# Interface substitutions in a minibinder against a Cytophagales IclR-ED domain-containing protein

The binder covered a patch of loops and short helical stretches on its target, an IclR-ED domain-containing protein from Cytophagales, where two phenylalanines lay among aliphatic and charged side chains. All structures and binding effects described here, however plausible, were computed rather than measured.

Target sequence: MSDVVLIAEPYGSMLFAPEVPCLIVQWHGFARSVELRSLLDRGLALYEAKTRQCKPLGWLADTRQLGAVRAETQQWLKDDWNPRAAAAGIRHVSLVVPETVFGQISVGTYSANAAAAEAYCLTSSQHHTLDVAKAWLREQLQQKK

Starting 71-residue binder: SPSIRLALKLAGFDEKSAIKLLKKERARSARKSPGMSKEDREDMLDTMAEVISDTPEQEAVLRRILRRLAQ

Co-folded model of the target and the binder:
């Protein structure tokens, strides 16, 4: 089955991958802080709606093309988006390794912040390809929690 | 080969190497985001400097260099 495009913006897209199943946020280069936050908020709203139809449902970030992410945006992810994502039912964030060093550092910061969080539980795992990231996430969703 | 993070830190000790690396990444990012305004490109460059810097002094130097290259 092909991935279904739910949102398409120049800086990023939201897809649904029925074979996992998961939502995918797919970045298309540098996204301004407002654009990044908007797409993630819209994606989380779609996640919440979709989990009423499809459980379990995963979250995958295709960060291959992700650019640098500002410290203030990292703080927002840590303090605002991640807690809301965990409350919505996201437990595992599957990531595809960024191609650029700026993306790699930014994903590393996100992952470290999520791992250190005490108020919520979100685990993440980085993978070299989209297919491996999907396979890992599918396995996590099939395990008894 | 050394990690990409280590390579950037080594380039940060050498201004010429850091400029070369940042030019490469700026060109790559601009290609993937066509139609980006001048203000958005400067935002991107400032963000790049912030992300790879270990100290405020390194960030200030890199930001200054990148703004010159954007002119």
């Amino acid at each position: 089955m092909s991935d279904v495009v739910l949102i398409a913006e120049p800086y990023g897209s939201m897809l649904f991958a029925p074979e996992v199943p998961c939502l995918i946020v797919q970045w298309h280069g540098f996204a301004r802080s407002v654009e990044l936050r908007s797409l993630l908020d819209r994606g989380l709203a779609l996640y919440e709606a979709k989990t009423r139809q499809c459980k379990p449902l995963g979250w995958l970030a295709d960060t291959r093309q992700l650019g640098a992410v500002r410290a203030e945006t990292q703080q927002w992810l840590k303090d605002d988006w991640n807690p809301r994502a965990a409350a919505a039912g996201i437990r595992h964030v599957s990531l595809v390794v960024p191609e650029t060093v700026f993306g790699q550092i930014s994903v590393g910061t996100y992952s470290a912040n999520a791992a250190a969080a005490e108020a919520y539980c979100l685990t993440s795992s980085q993978h070299h390809t989209l297919d491996v990231a999907k396979a890992w996430l599918r396995e996590q969703l099939q395990q008894k929690k | 080969s050394p990690s990409i993070r280590l390579a950037l830190k080594l380039a940060g000790f050498d201004e010429k190497s850091a400029i070369k690396l940042l030019k490469k990444e700026r060109a790559r990012s601009a290609r993937k985001s066509p139609g980006m305004s001048k203000e958005d490109r400067e935002d991107m460059l400032d963000t790049m400097a912030e992300v790879i810097s270990d100290t405020p002094e390194q960030e200030a130097v890199l930001r200054r260099i990148l703004r010159r290259l954007a002119q």

The binder's third helix ran past target Phe30, Arg32 and Ala68 to Ala71, and both its second and third helices met target Phe102. Each variant was made from the best design so far, the incumbent. Residues belong to the binder unless assigned to the target.

## E50I + V51D

Glu50 hydrogen-bonded to the backbone of target Ala71, and Val51 rested against target Ala68 and Ile105. Next to the incumbent, this variant was predicted to bind far worse. No reliable pose emerged, possibly because a hydrogen bond was removed and a charge entered nonpolar surroundings.

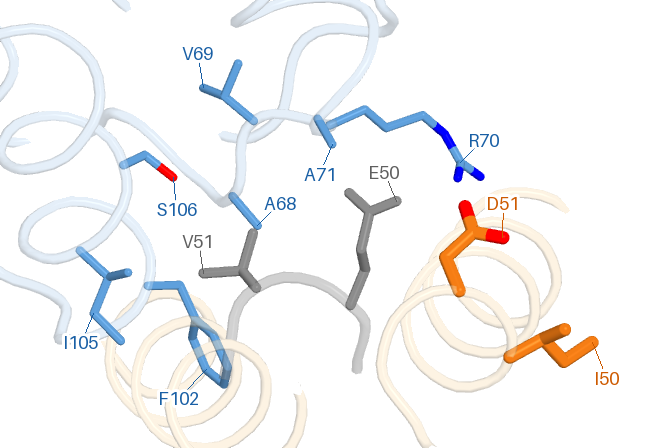
E50I + V51D overlaid on the incumbent's pose, with old side chains gray, new ones orange, and target residues, including Ala68, Ala71 and Ile105, blue. Dashes in these pictures mark polar contacts in a single prediction; the text follows the consensus of the predictions, so the two can differ.

## S33A + E50M

Ser33 grazed target His28 and Phe30, while Glu50 held target Ala71. Modeling suggested that the pair loosened binding. The binder's placement was uncertain, but methionine probably could not replace the carboxylate's hydrogen bond.

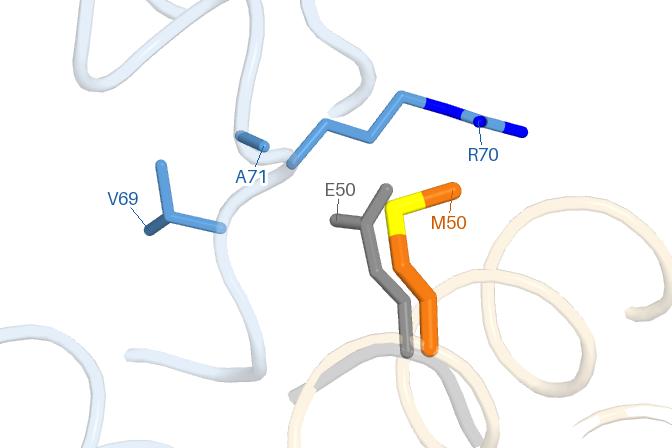
E50M beside target Val69, Arg70 and Ala71.

## D43W + E50G

Asp43 touched target Phe30 and formed a salt bridge with target Arg70; Glu50 met target Ala71. According to the model, these substitutions sharply decreased binding. No dependable complex resulted. Losing both carboxylates may have mattered, and glycine can also destabilize a helix.

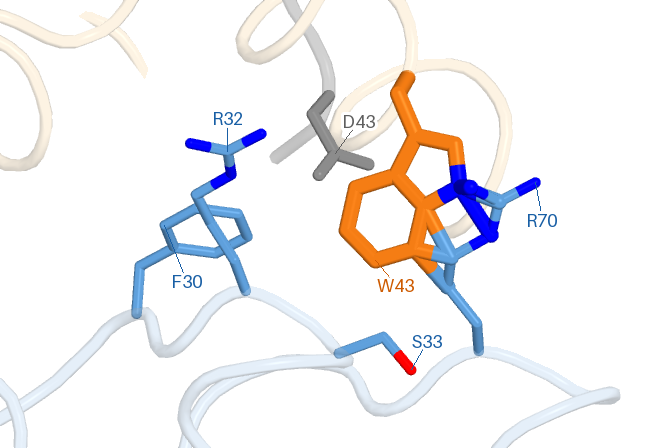
D43W near target Phe30, Arg32 and Arg70.

## K32Y + T47F

Lys32 hydrogen-bonded to target Gln65. Thr47 lay against target Phe30, Ala68, Val69 and Arg70, hydrogen-bonding to the last. This variant was a much weaker predicted hit than the incumbent. Its pose was unresolved; a rigid ring at position 47 may have crowded the target loop.

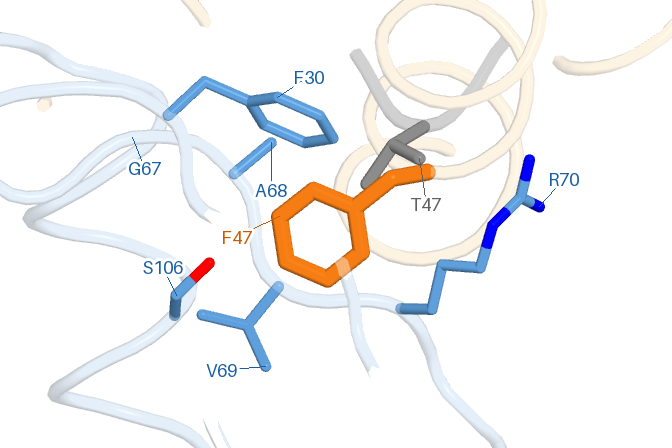
T47F overlaid on the incumbent's pose, near target Phe30, Ala68 and Arg70.

## D43L + M48V

Asp43 paired with target Arg70, and Met48 leaned on target Phe102. With both replaced, the binder ended up binding worse in the model. It could not be placed reliably. Leucine cannot form a salt bridge, and valine suits helices poorly, so either could have contributed.

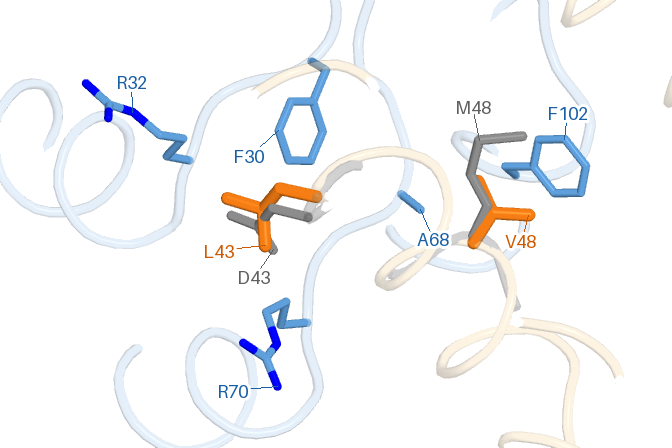
D43L + M48V with target Phe30, Arg70 and Phe102.

## D40N + E50M

Asp40 formed a salt bridge with target Arg32, and Glu50 bonded to target Ala71. The variant was expected to bind far less avidly than the incumbent. It lacked a clear pose, perhaps because it offered two fewer negative charges to the target's arginines.

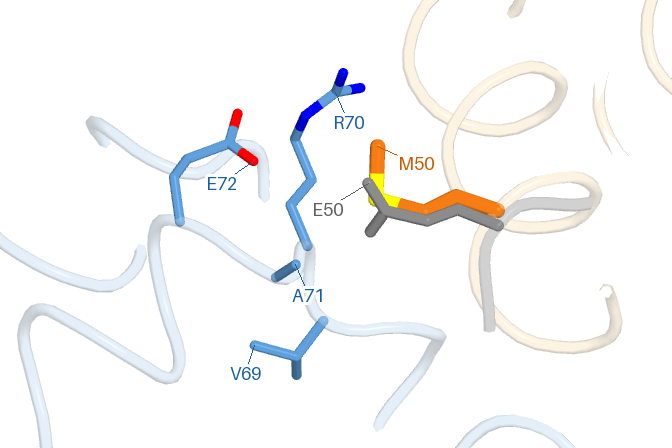
E50M beside target Arg70, Ala71 and Glu72.

## S17E + M48L

Ser17 had no consistent target contact, whereas Met48 touched target Phe102. Compared with the incumbent, the variant was predicted to bind worse. No trustworthy pose was available to explain why.

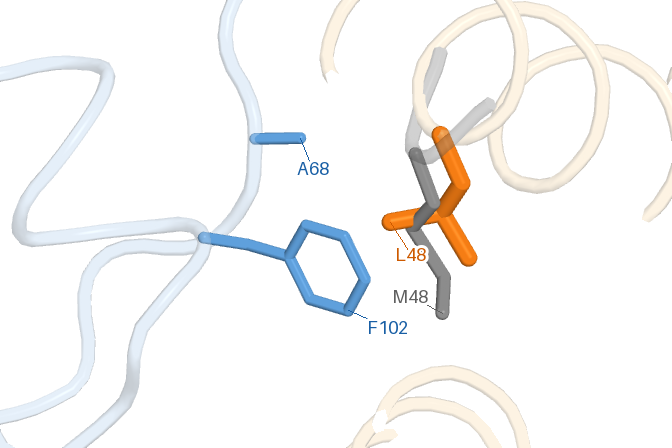
M48L near target Ala68 and Phe102.

## E25H + E50K

Glu25 lay against target Phe102, and Glu50 against target Ala71. Modeling indicated that these substitutions greatly loosened binding. The geometry remained uncertain, although Lys50 may have been repelled by nearby target Arg70.

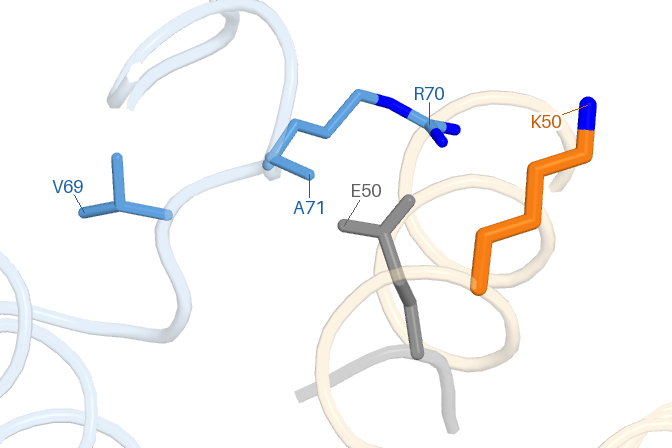
E50K overlaid on the incumbent's pose, beside target Arg70 and Ala71.

## T47D + V51E

Thr47 and Val51 shared target Ala68 and also reached target Phe30 and Ile105, respectively. According to the model, the pair strongly decreased binding. No convincing pose formed, plausibly because burying carboxylates against nonpolar groups is costly.

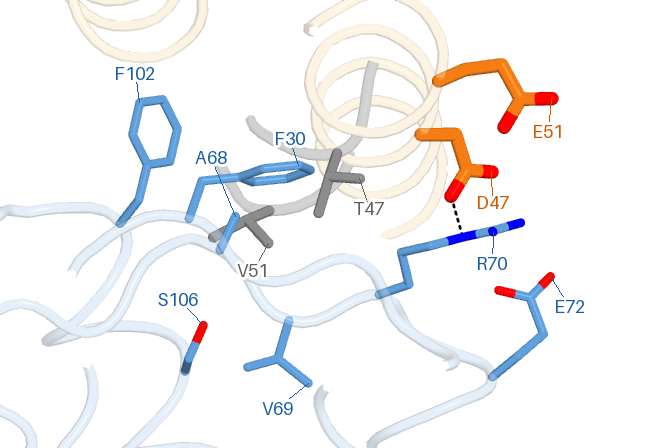
T47D + V51E with target Phe30, Ala68, Arg70 and Phe102.

## D43N + E50A

Asp43 engaged target Arg70, and Glu50 the backbone of target Ala71. The resulting binder was a far weaker computed hit. Its placement was doubtful, and the loss of two acidic groups was again a likely cause.

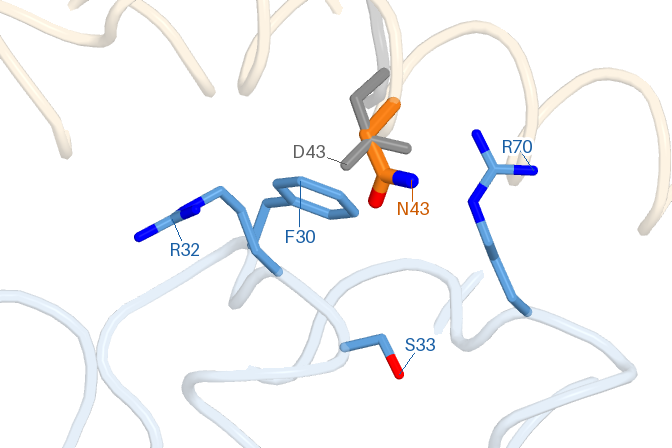
D43N overlaid on the incumbent's pose, near target Phe30, Arg32 and Arg70.

## E25Y + V51F

Glu25 contacted target Phe102, while Val51 contacted target Ala68 and Ile105. With aromatic rings at both positions, predicted binding ended up far worse. No settled pose appeared; the rings may have been too bulky.

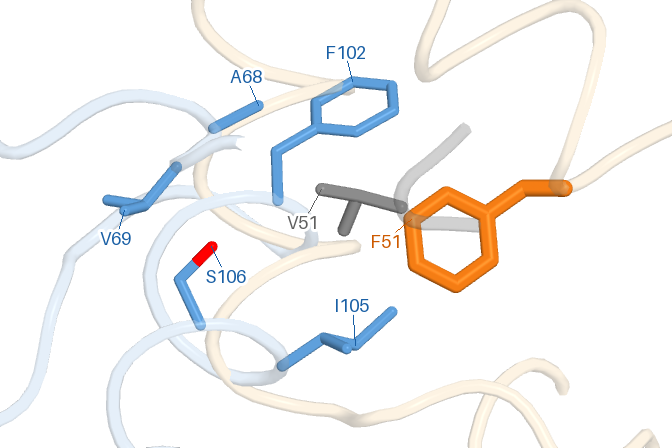
V51F overlaid on the incumbent's pose, near target Ala68, Phe102 and Ile105.

## D43E + T47A

Asp43 and Thr47 both touched target Phe30 and made polar contacts with target Arg70. This variant was expected to bind more avidly than the starting design, and it became the incumbent.

Glu43 kept target Phe30 and reached target Arg32 and the backbone of target Ser33, giving up its salt bridge. Ala47 still touched target Phe30 and Arg70, and that arginine now paired with Glu50. Elsewhere, Glu25 gained target Val101, and Arg28 bonded to the backbone of target Glu99. Glutamate's longer reach and alanine's small size may together have allowed this rearrangement.

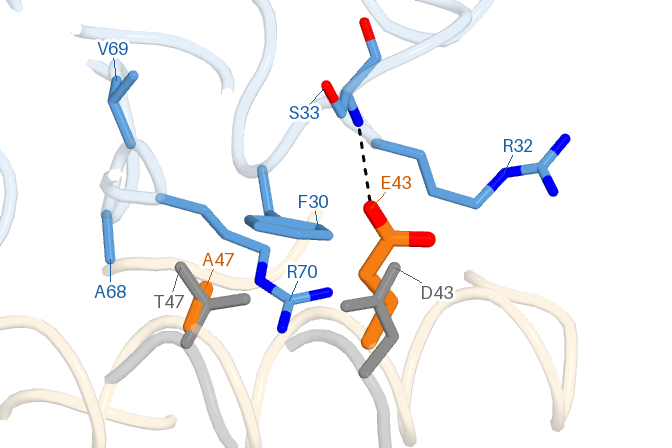
D43E + T47A with target Phe30, Arg32, Ser33 and Arg70.

## A47L + V51T

Ala47 sat against target Phe30 and Arg70, and Val51 against target Ala68 and Ile105. Next to the new incumbent, the variant was predicted to bind far worse. It had no reliable pose. Branched leucine may have fitted poorly, though threonine's effect could not be separated.

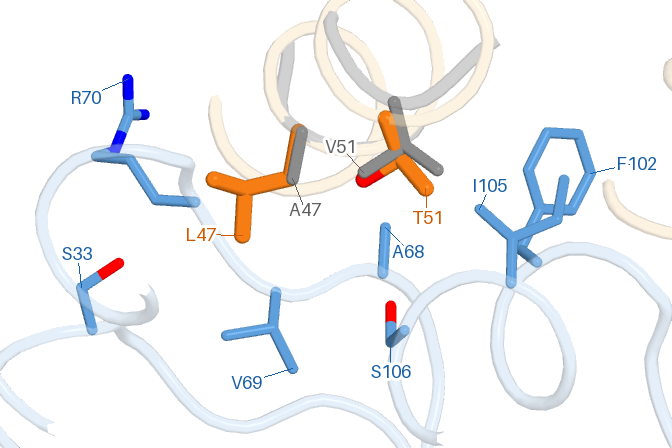
A47L + V51T near target Ala68, Arg70 and Ile105.

## M44W + E50I

Met44 touched target Phe30, while Glu50 held target Arg70 and Ala71. Modeling suggested that the pair loosened binding severely. The complex was poorly defined; isoleucine could supply neither of glutamate's polar contacts, and tryptophan may have added crowding.

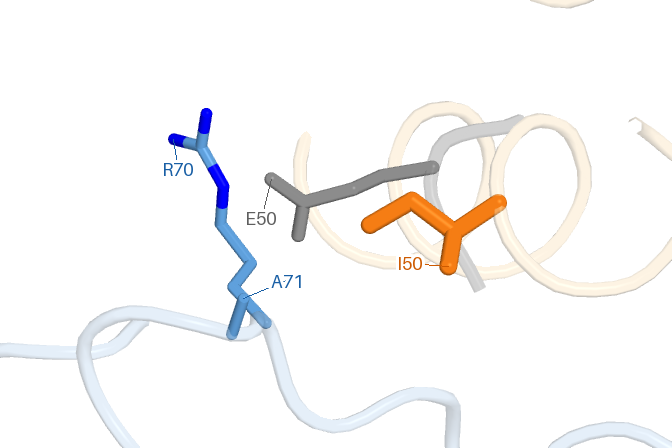
E50I overlaid on the incumbent's pose, beside target Arg70 and Ala71.

## K32Q + A47M

Lys32 now only brushed target His28 and Gln65, and Ala47 touched target Phe30 and Arg70. According to the structural model, the pair increased binding, and both substitutions were carried forward.

Met47 added target Ala68, while Gln32 grazed target Gln65. The pose shifted: Leu21 met target Val101, Asp40 met target Phe30, and Glu43 formed a salt bridge with target Arg70. The recently gained contacts of Glu25 and Arg28 were lost. Flexible, unbranched methionine may have filled a space unsuited to leucine or phenylalanine, although neither substitution was tested alone.

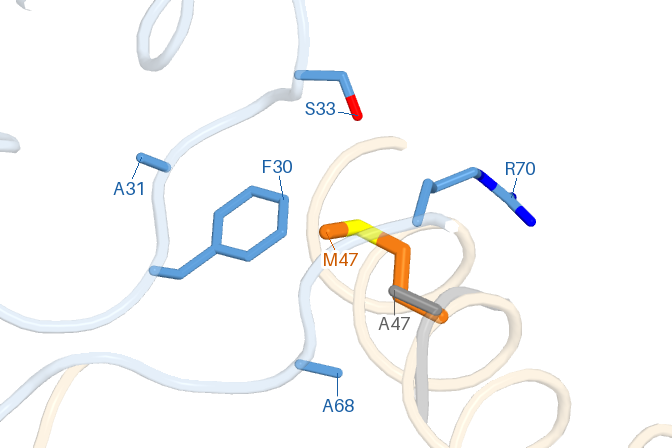
A47M among target Phe30, Ala68 and Arg70.

## S3P + V51Q

Ser3 made no lasting target contact, and Val51 lay on target Ala68 and Ile105. The variant was a predicted hit comparable to the incumbent, which was retained. Pro3 remained uninvolved. Gln51 kept valine's contacts and hydrogen-bonded to target Ser106 and the backbone of target Phe102, while Leu22 and Glu25 gained target Phe102 and Thr100, respectively. The cost of stripping water from the amide may have offset these gains.

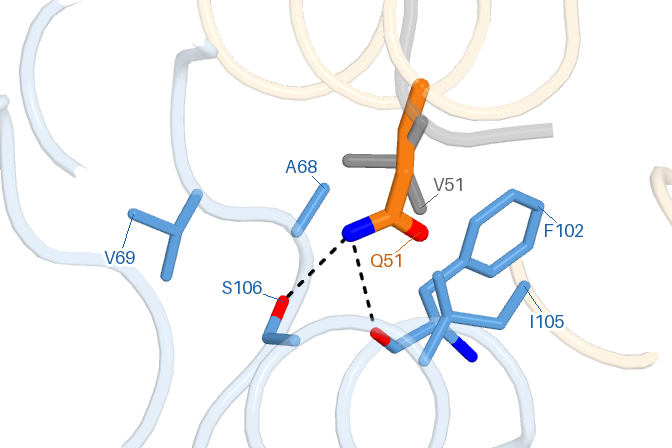
V51Q with target Ala68, Phe102, Ile105 and Ser106.

## M48G + V51Q

Met48 rested on target Phe102, and Val51 on target Ala68 and Ile105. With this pair, the binder ended up binding better in the model and became the incumbent.

Gln51 made the same contacts as in the preceding variant, and Leu22 again met target Phe102. Gly48 only skimmed target Ala68 and Phe102. Since V51Q had brought no gain alongside S3P, removing methionine probably contributed, perhaps by easing crowding around glutamine. The contacts alone did not explain the difference.

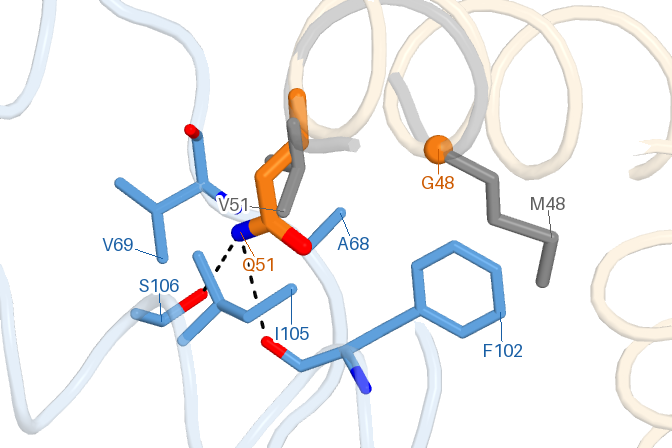
M48G + V51Q with target Ala68, Phe102, Ile105 and Ser106.

## E50K + E59Q

Glu50 paired with target Arg70 and bonded to target Ala71; Glu59 scarcely reached the same arginine. The variant was expected to bind far less avidly than the incumbent. No credible pose remained, consistent with repulsion between lysine and arginine.

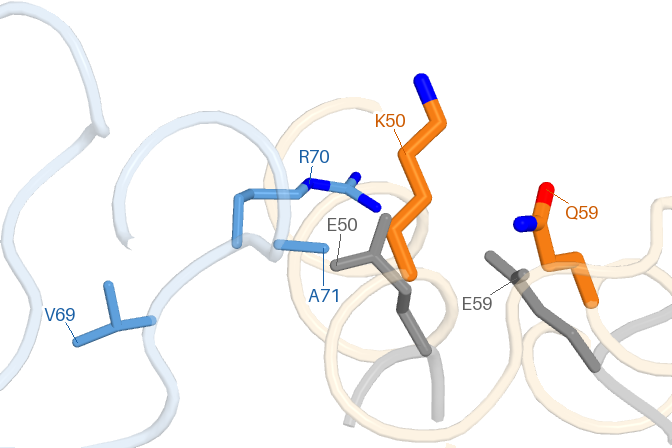
E50K + E59Q overlaid on the incumbent's pose, near target Arg70 and Ala71.

## D46N + E50Q

Asp46 lightly touched target Arg70, the salt-bridge partner of Glu50. Next to the incumbent, this variant was predicted to bind far worse. Asn46 still grazed the arginine. Gln50 kept the backbone bond to target Ala71 and added a hydrogen bond to target Glu72, but the salt bridge disappeared, and Glu43 lost target Arg32. Because both substitutions largely preserved shape, negative charge seemed to be what mattered.

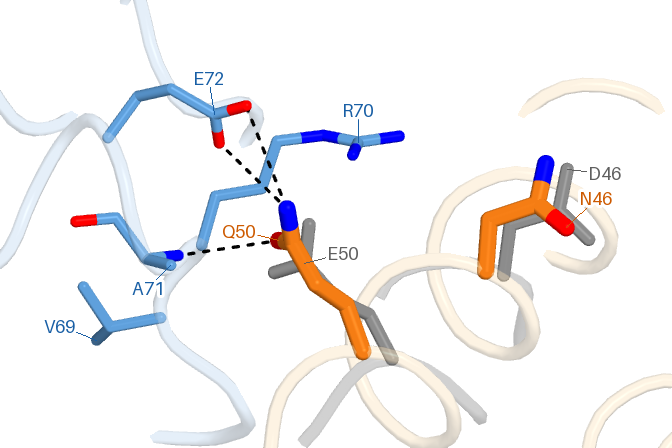
D46N + E50Q beside target Arg70, Ala71 and Glu72.

## K32Q + D43E + T47M + M48G + V51Q

The best design carried these five substitutions and was predicted to bind far better than the starting design, with a confidently modeled interface.

Final sequence: SPSIRLALKLAGFDEKSAIKLLKKERARSARQSPGMSKEDREEMLDMGAEQISDTPEQEAVLRRILRRLAQ

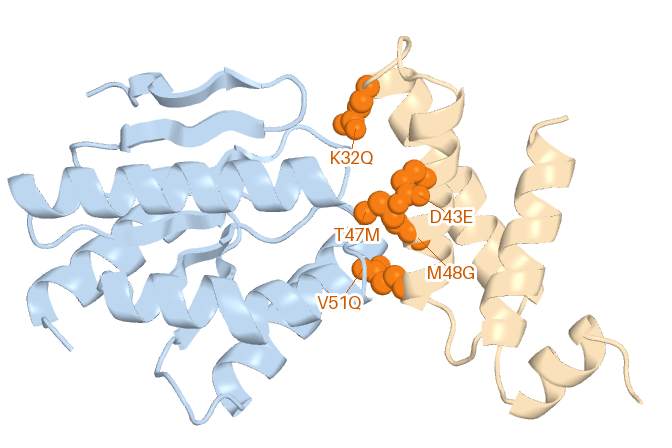
The final complex, with the target pale blue, the binder pale orange, and side chains differing from the start as orange spheres.

The predictions favored an acidic third helix, with Asp40 facing target Arg32, and Glu43 and Glu50 engaging target Arg70. Glu50 also held the backbone of target Ala71, and every variant replacing it fared worse, though each carried a second substitution.

They also favored covering both target phenylalanines: Phe30 with binder Met36, Met44 and a flexible Met47, and Phe102 with binder Leu21, Leu22, Glu25 and Ile52. Glutamine at position 51, together with glycine at 48, combined packing with hydrogen bonds, while Arg28 and Gln32 bonded to target Gln65. With the caution that substitutions came in pairs, the predictions argued against neutralizing or reversing the charges near the target's arginines, against leucine at position 47, and against aromatic or acidic side chains at positions 47 and 51.